Designing a helical minibinder against an IrrE N-terminal-like domain

The site on this target, an IrrE N-terminal-like domain-containing protein from Bacillaceae, mixes nonpolar side chains with acidic ones and accessible backbone carbonyls. A binder had to cover the oily patches without stranding the polar groups beside them. Every structure and binding change described here came from computation, and none was checked by measurement.

Target sequence: MYFWEKIKVWRKEVGDFMNLHDFVHGVDPTIKLVIEDEFPGTRCVGGKYVPSTHSIFLYEKDIKIQCRHLFGSNECLESYQWIILAHELGHALDEDLLSLSAKFDQTEDIGLLYQIECNAWEIGKKLIPFINSELFSSIKDQSLAHYHKEMEKIS

Starting binder, 84 residues: MSKSPRQKKLEAAQRFYKGKLLKALEELKRDMDELGADEEERRLYNRALAAYRIIAADPYPESEVVAIFFSAARELRRRMEAKR

The binder met the target mainly through its first and third helices. Each variant carried several binder substitutions and was compared with the working design, the best one up to that point.

K20S and E64Y replaced Lys20, which grazed the target's Phe17, Met18 and Asp22, and Glu64, which grazed target Trp10. The pair was predicted to be neutral, and the starting binder remained the working design. Ser20 settled against target Met18, Tyr64 found no lasting partner, and binder Arg6 and Gln14 lost hydrogen bonds. Small gains and losses may have cancelled.

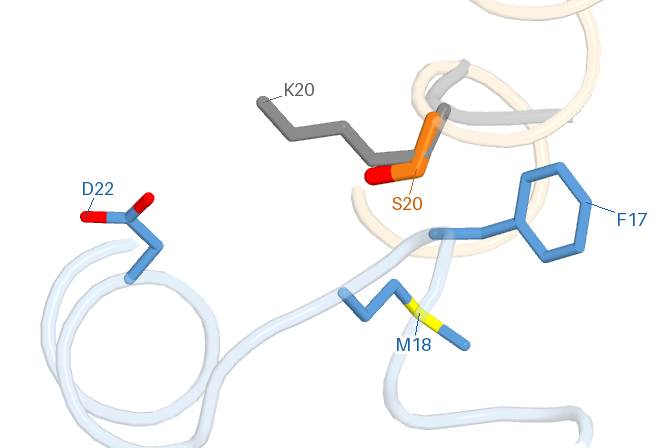
K20S beside target Phe17, Met18 and Asp22, with the old side chain gray, the new one orange and target residues blue, as in all close-ups. The close-ups each come from a single predicted structure, whose polar contacts are dashed; only those that persist from model to model count as bonds in the text.

Y17R and F70Y altered two aromatics: Tyr17 lay on the target's Met18, Pro129 and Phe130, and Phe70 on its Glu13, Val14 and Phe17. The variant was predicted to be strongly deleterious. It could not be placed reliably on the target. Adding a charge and a hydroxyl over largely nonpolar surface probably carried a desolvation cost.

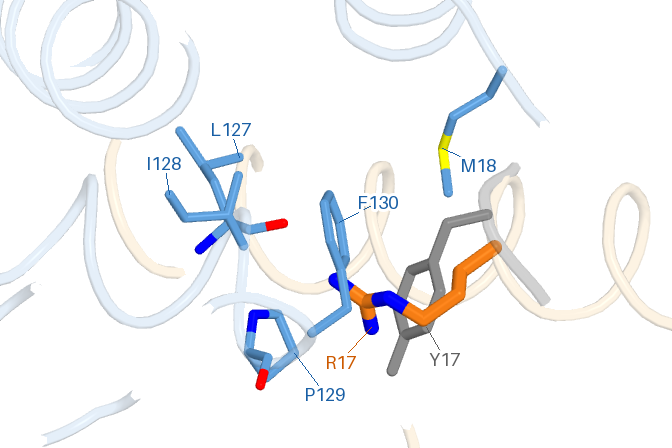
Y17R, overlaid on the earlier pose, near target Met18, Pro129 and Phe130.

P5N, L10F and F16H came together. Pro5 had brushed target Glu95, Leu10 had rested on target Lys126 and Leu127, and Phe16 had covered target Asp22, Phe23 and Gly26. The set was predicted to diminish binding. Phe10 additionally reached target Ile123, but His16 left Gly26, and binder Arg6 and Gln14 lost their hydrogen bonds. Histidine may have been a poorer cover for this patch.

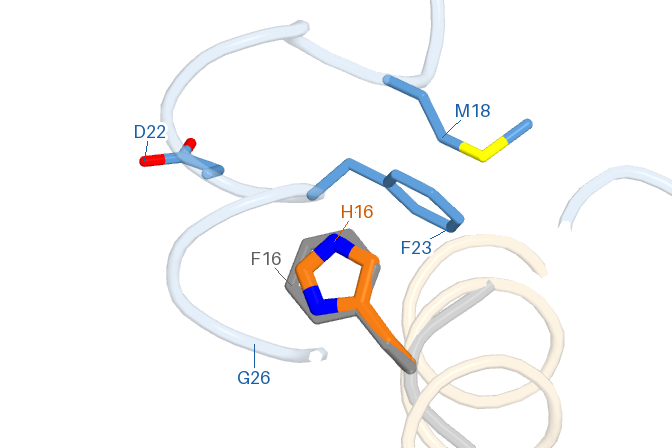
F16H with target Met18, Asp22, Phe23 and Gly26.

E64L and A73G changed Glu64, at the fringe of target Trp10, and Ala73, which sat against target Phe17. Together they were predicted to be harmful. Leu64 made no persistent contact, and Gly73 only skimmed Phe17. Glycine removes a methyl group and loosens helices, and either effect could have contributed.

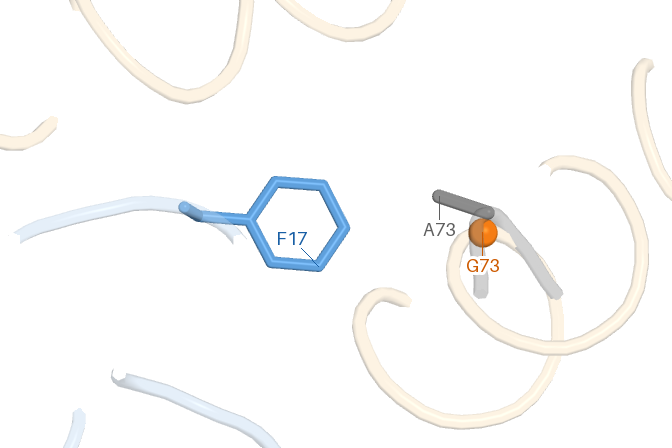
A73G next to target Phe17.

K20F and E64F put rings in place of Lys20, loosely beside target Phe17, Met18 and Asp22, and Glu64, loosely beside target Trp10. This was predicted to destabilize the complex severely. No trustworthy binding arrangement emerged, so contacts could not show whether crowding or the loss of charged surface was responsible.

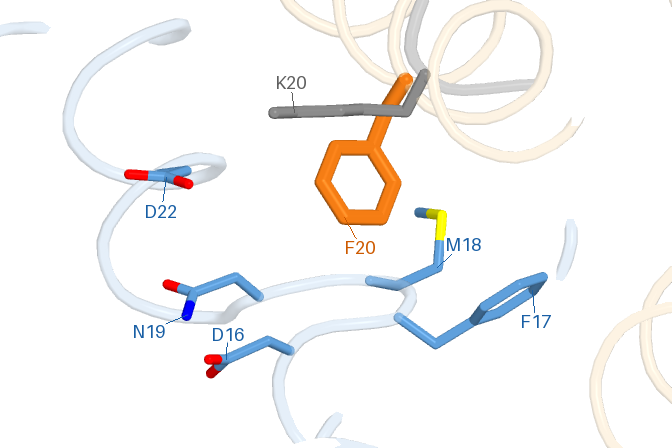
K20F near target Asp16, Phe17, Met18 and Asp22.

F70N and R74Q both fell on the third helix. Phe70 had covered target Glu13, Val14 and Phe17, while Arg74 had paired with target Asp16 and hydrogen-bonded to the backbone of target Lys12 and Glu13. The changes were predicted to be very harmful. The modelled placement became uncertain, plausibly because a nonpolar anchor and a salt bridge were removed at once.

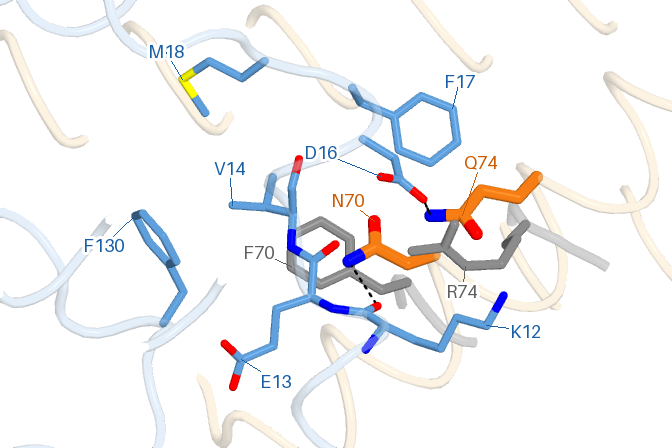
F70N and R74Q with target Lys12, Glu13, Val14, Asp16 and Phe17.

A13L, F16M and E64Q replaced Ala13, tucked against target Phe23; Phe16, on target Asp22, Phe23 and Gly26; and Glu64, just within reach of target Trp10. Binding was predicted to diminish sharply. The model offered no dependable complex. Leucine may have been too large for the space beside Phe23, although its effect was not isolated.

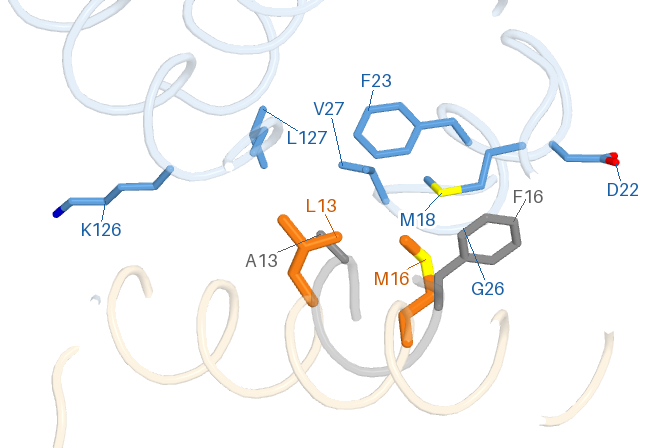
A13L and F16M around target Asp22, Phe23, Gly26 and Leu127.

R6K, K8E and K20A all lay on the first helix. Arg6 had touched target Ile123 and made a backbone hydrogen bond with target Glu95, Lys8 had no regular partner, and Lys20 had grazed target Phe17, Met18 and Asp22. The combination was predicted to be beneficial and became the working design. Lys6 kept Ile123, Ala20 met Met18, and binder Ala13 gained target Leu127, while the third helix shed some contacts. A small, helix-favoring alanine may have seated the first helix better, but the credit belonged to the whole set.

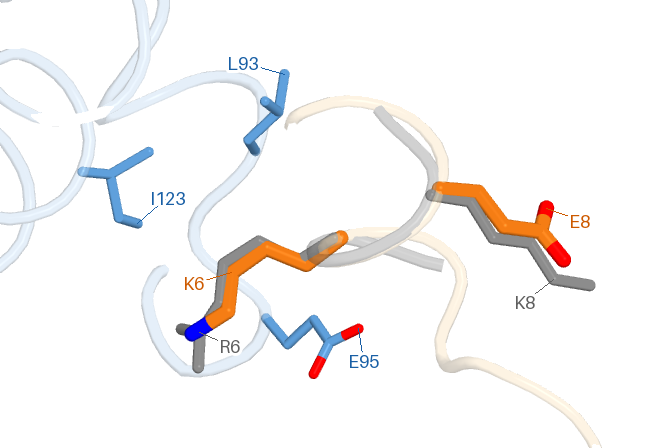
R6K and K8E with target Leu93, Glu95 and Ile123.

P5A and A12F changed two lightly engaged residues, Pro5 near target Glu95 and Ala12 near target Gly26 and Val27. The pair was predicted to be highly deleterious. Phe12 did press against Gly26 and Val27, but binder Gln14 lost its hydrogen bond and binder Phe70 left target Val14. The ring may have displaced the binder, though these shifts hardly explained so large a drop.

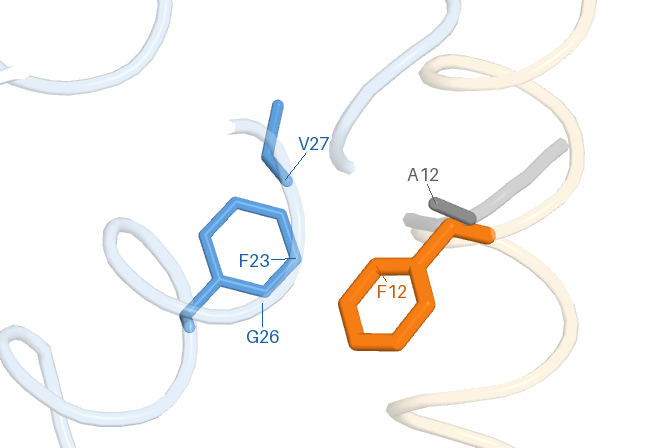
A12F beside target Phe23, Gly26 and Val27.

L10P and F16Y replaced Leu10, on target Lys126 and Leu127, and Phe16, now on target Met18, Asp22 and Phe23. The variant was predicted to destabilize the complex greatly. Its position on the target was unresolved. Proline lacks the amide hydrogen that a helix needs, making it the likelier cause.

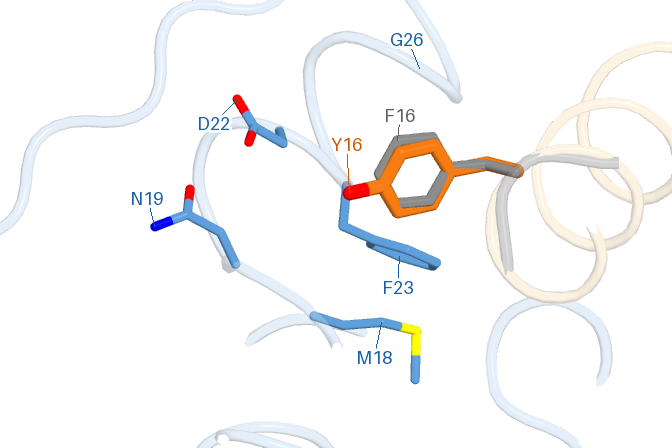
F16Y with target Met18, Asp22, Phe23 and Gly26.

L10F and A67V enlarged Leu10, again on target Lys126 and Leu127, and Ala67, which brushed target Lys12. They were predicted to be harmful. Val67 had no stable partner. As in the earlier L10F variant, Phe10 reached target Ile123 while binder Gln14 lost its hydrogen bond, suggesting that the ring shifted the helix instead of improving its fit.

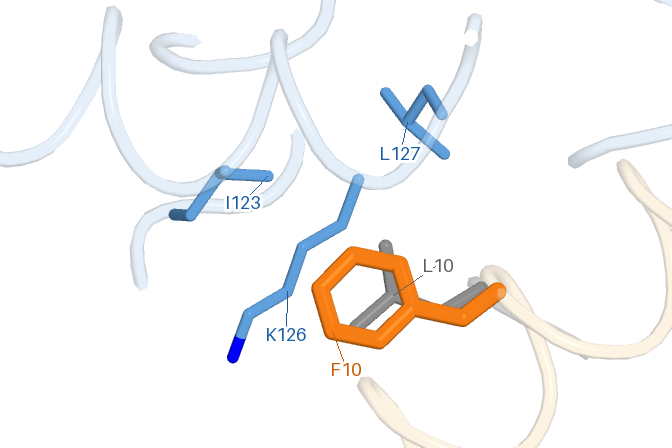
L10F against target Ile123, Lys126 and Leu127.

Y52F and Y60D replaced Tyr52, on the second helix without lasting target contact, and loop residue Tyr60, which leaned on target Lys126. The pair was predicted to boost binding and was carried forward. Phe52 stayed out of the interface, and Asp60 only skirted target Lys125 and Pro129. An acid near lysines may have helped electrostatically, but the contacts did not explain the gain. Binder Gln14 lost its hydrogen bond to the Lys126 backbone here too, so that bond appeared dispensable.

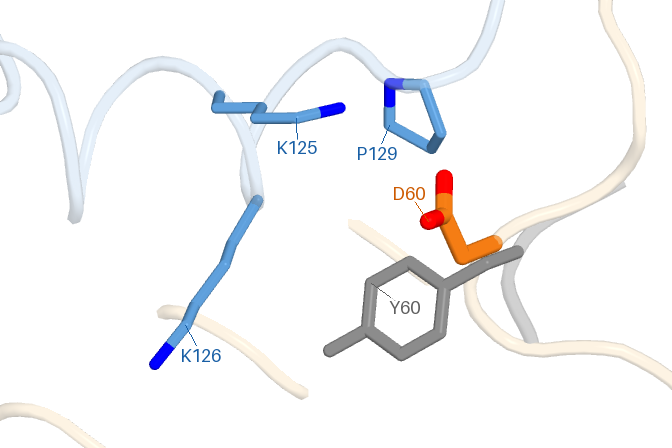
Y60D near target Lys125, Lys126 and Pro129.

L10D, A67W and R74M changed Leu10, on target Lys126 and Leu127; Ala67, marginally on target Lys12; and Arg74, by now salt-bridged to target Glu13 and Asp16. The trio was predicted to be severely deleterious. No credible docking was found. Likely costs were a carboxylate against nonpolar Leu127 and the loss of a cation beside the acids.

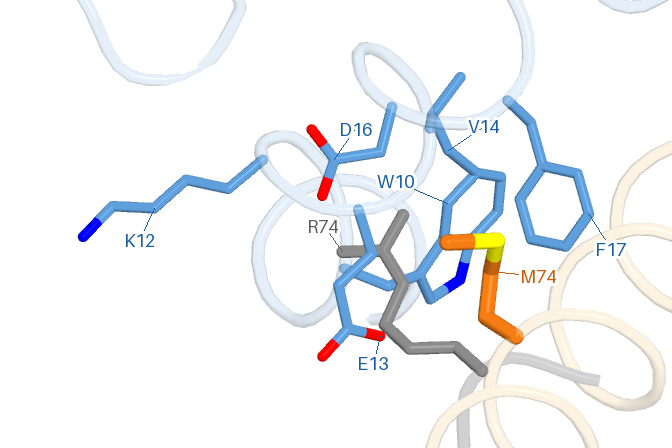
R74M with target Lys12, Glu13, Val14 and Asp16.

L10G, F70W and A73V replaced Leu10, on target Lys126 and Leu127; Phe70, now on target Val14, Phe17 and Phe130; and Ala73, on target Phe17. Binding was predicted to diminish drastically. The binder again had no well-defined placement. Glycine probably left a gap on the first helix while the larger residues crowded the third.

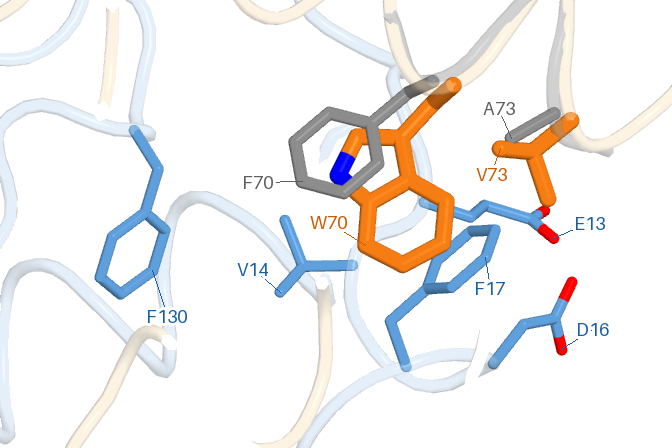
F70W and A73V, overlaid on the earlier pose, near target Val14, Phe17 and Phe130.

F70W and R77K kept the chemical class of Phe70, on target Val14, Phe17 and Phe130, and of Arg77, which lay along target Phe17 and hydrogen-bonded to the backbone of target Asp16. The variant was predicted to be very harmful. Trp70 retained only Val14, and Lys77 moved to target Glu13. Both had left Phe17, suggesting that shape mattered here as well as class.

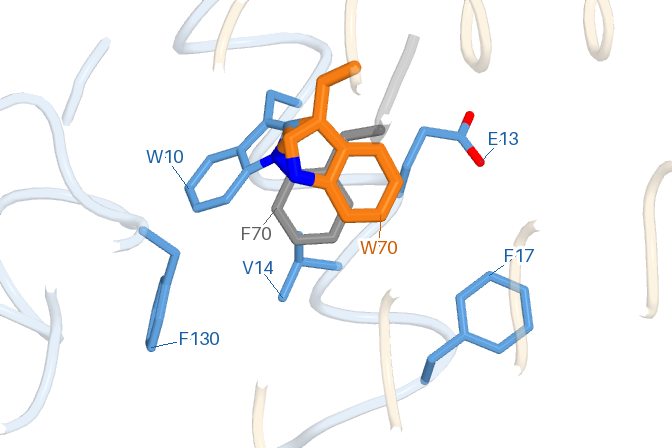
F70W among target Trp10, Val14, Phe17 and Phe130.

S4D, P5H and K9P changed Ser4 and Pro5, both glancing off target Glu95, and Lys9, which touched target Leu93 and formed a salt bridge with target Asp28. They were predicted to destabilize the complex markedly. His5 met Glu95 and Pro9 kept Leu93, but the salt bridge vanished and binder Lys6 let go of Glu95. Proline probably distorted the helix besides removing the charge.

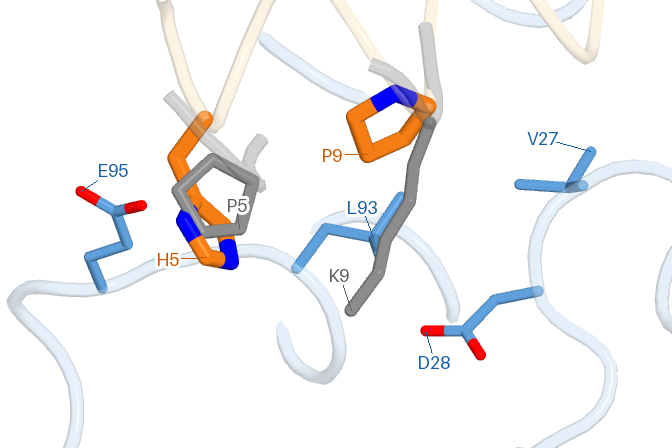
P5H and K9P with target Val27, Asp28, Leu93 and Glu95.

L28I and V66F replaced Leu28, which had no consistent target contact, and Val66, which touched target Phe130. The pair was predicted to be helpful and joined the working design. Ile28 remained uninvolved, whereas Phe66 spanned target Pro129 and Phe130, and binder Pro61 also settled on Pro129. Fuller coverage of this nonpolar loop was the likeliest reason, although V66F was never tried alone.

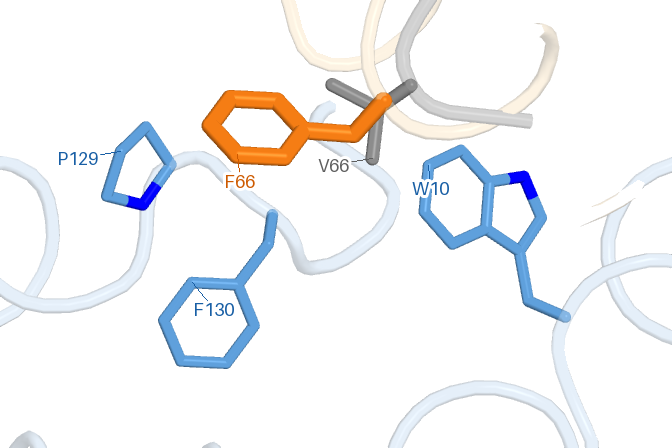
V66F with target Trp10, Pro129 and Phe130.

A20F and F70K changed Ala20, on target Met18, and Phe70, on target Val14, Phe17 and Phe130. The exchange was predicted to be deleterious. Phe20 reached target Phe17 as well as Met18, but Lys70 only grazed target Asp16 and Phe17, and binder Ala24 and Arg77 lost contacts. The added ring apparently could not make up for the one removed.

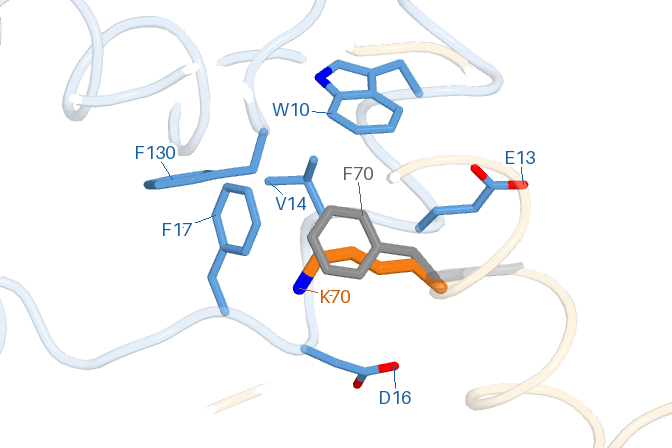
F70K near target Val14, Asp16, Phe17 and Phe130.

P5M and Y17K replaced Pro5, at the edge of target Glu95, and Tyr17, on target Met18, Pro129 and Phe130. They were predicted to diminish binding. Met5 made a backbone hydrogen bond with Glu95. Lys17 kept Pro129 and Phe130, traded Met18 for target Phe23 and bonded to the backbone of target Leu127, while binder Ser63 lost its hold on target Asn132 and Ser133. As with arginine, burying a charge here probably cost more than it returned.

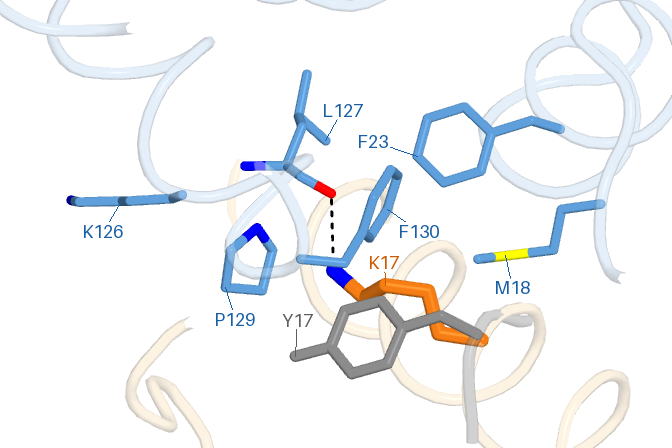
Y17K with target Met18, Phe23, Leu127, Pro129 and Phe130.

The best design overall carried R6K, K8E, K20A, L28I, Y52F, Y60D and V66F. It was predicted to bind far better than the starting binder, with a confidently modelled interface.

Final sequence: MSKSPKQEKLEAAQRFYKGALLKALEEIKRDMDELGADEEERRLYNRALAAFRIIAADPDPESEVFAIFFSAARELRRRMEAKR

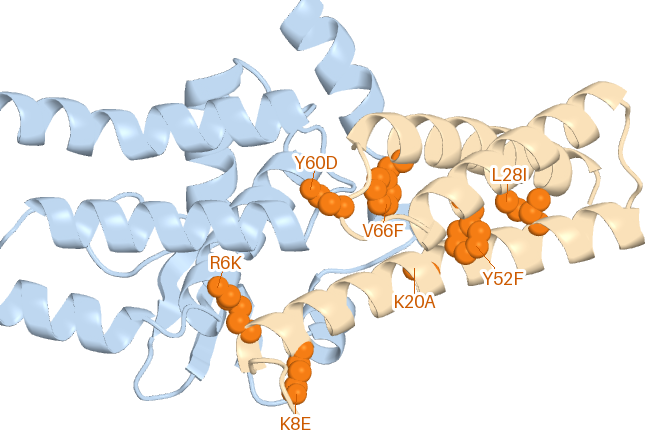
The final complex, with the target pale blue, the binder pale orange and the substituted side chains as orange spheres.

The predictions favored uncharged aromatics over the target's nonpolar center: binder Phe16 on Met18 and Phe23, Tyr17 and Phe66 on Pro129 and Phe130, and Phe70 on Val14, Phe17 and Phe130. Every variant that replaced binder Phe16, Tyr17 or Phe70 fared worse. Around them, leucine suited binder position 10, against target Leu127, and alanine suited the close approaches at binder positions 12, 13, 20 and 73. At the rim, the models favored basic residues, with binder Lys6 at target Glu95, Lys9 at Asp28, Arg74 at Glu13 and Arg77 at the Asp16 backbone.

Since substitutions always came in groups, these preferences remained inferences. The predictions argued against charges on the nonpolar patches, proline or glycine within the contacting helices, and extra bulk where a smaller side chain already fitted.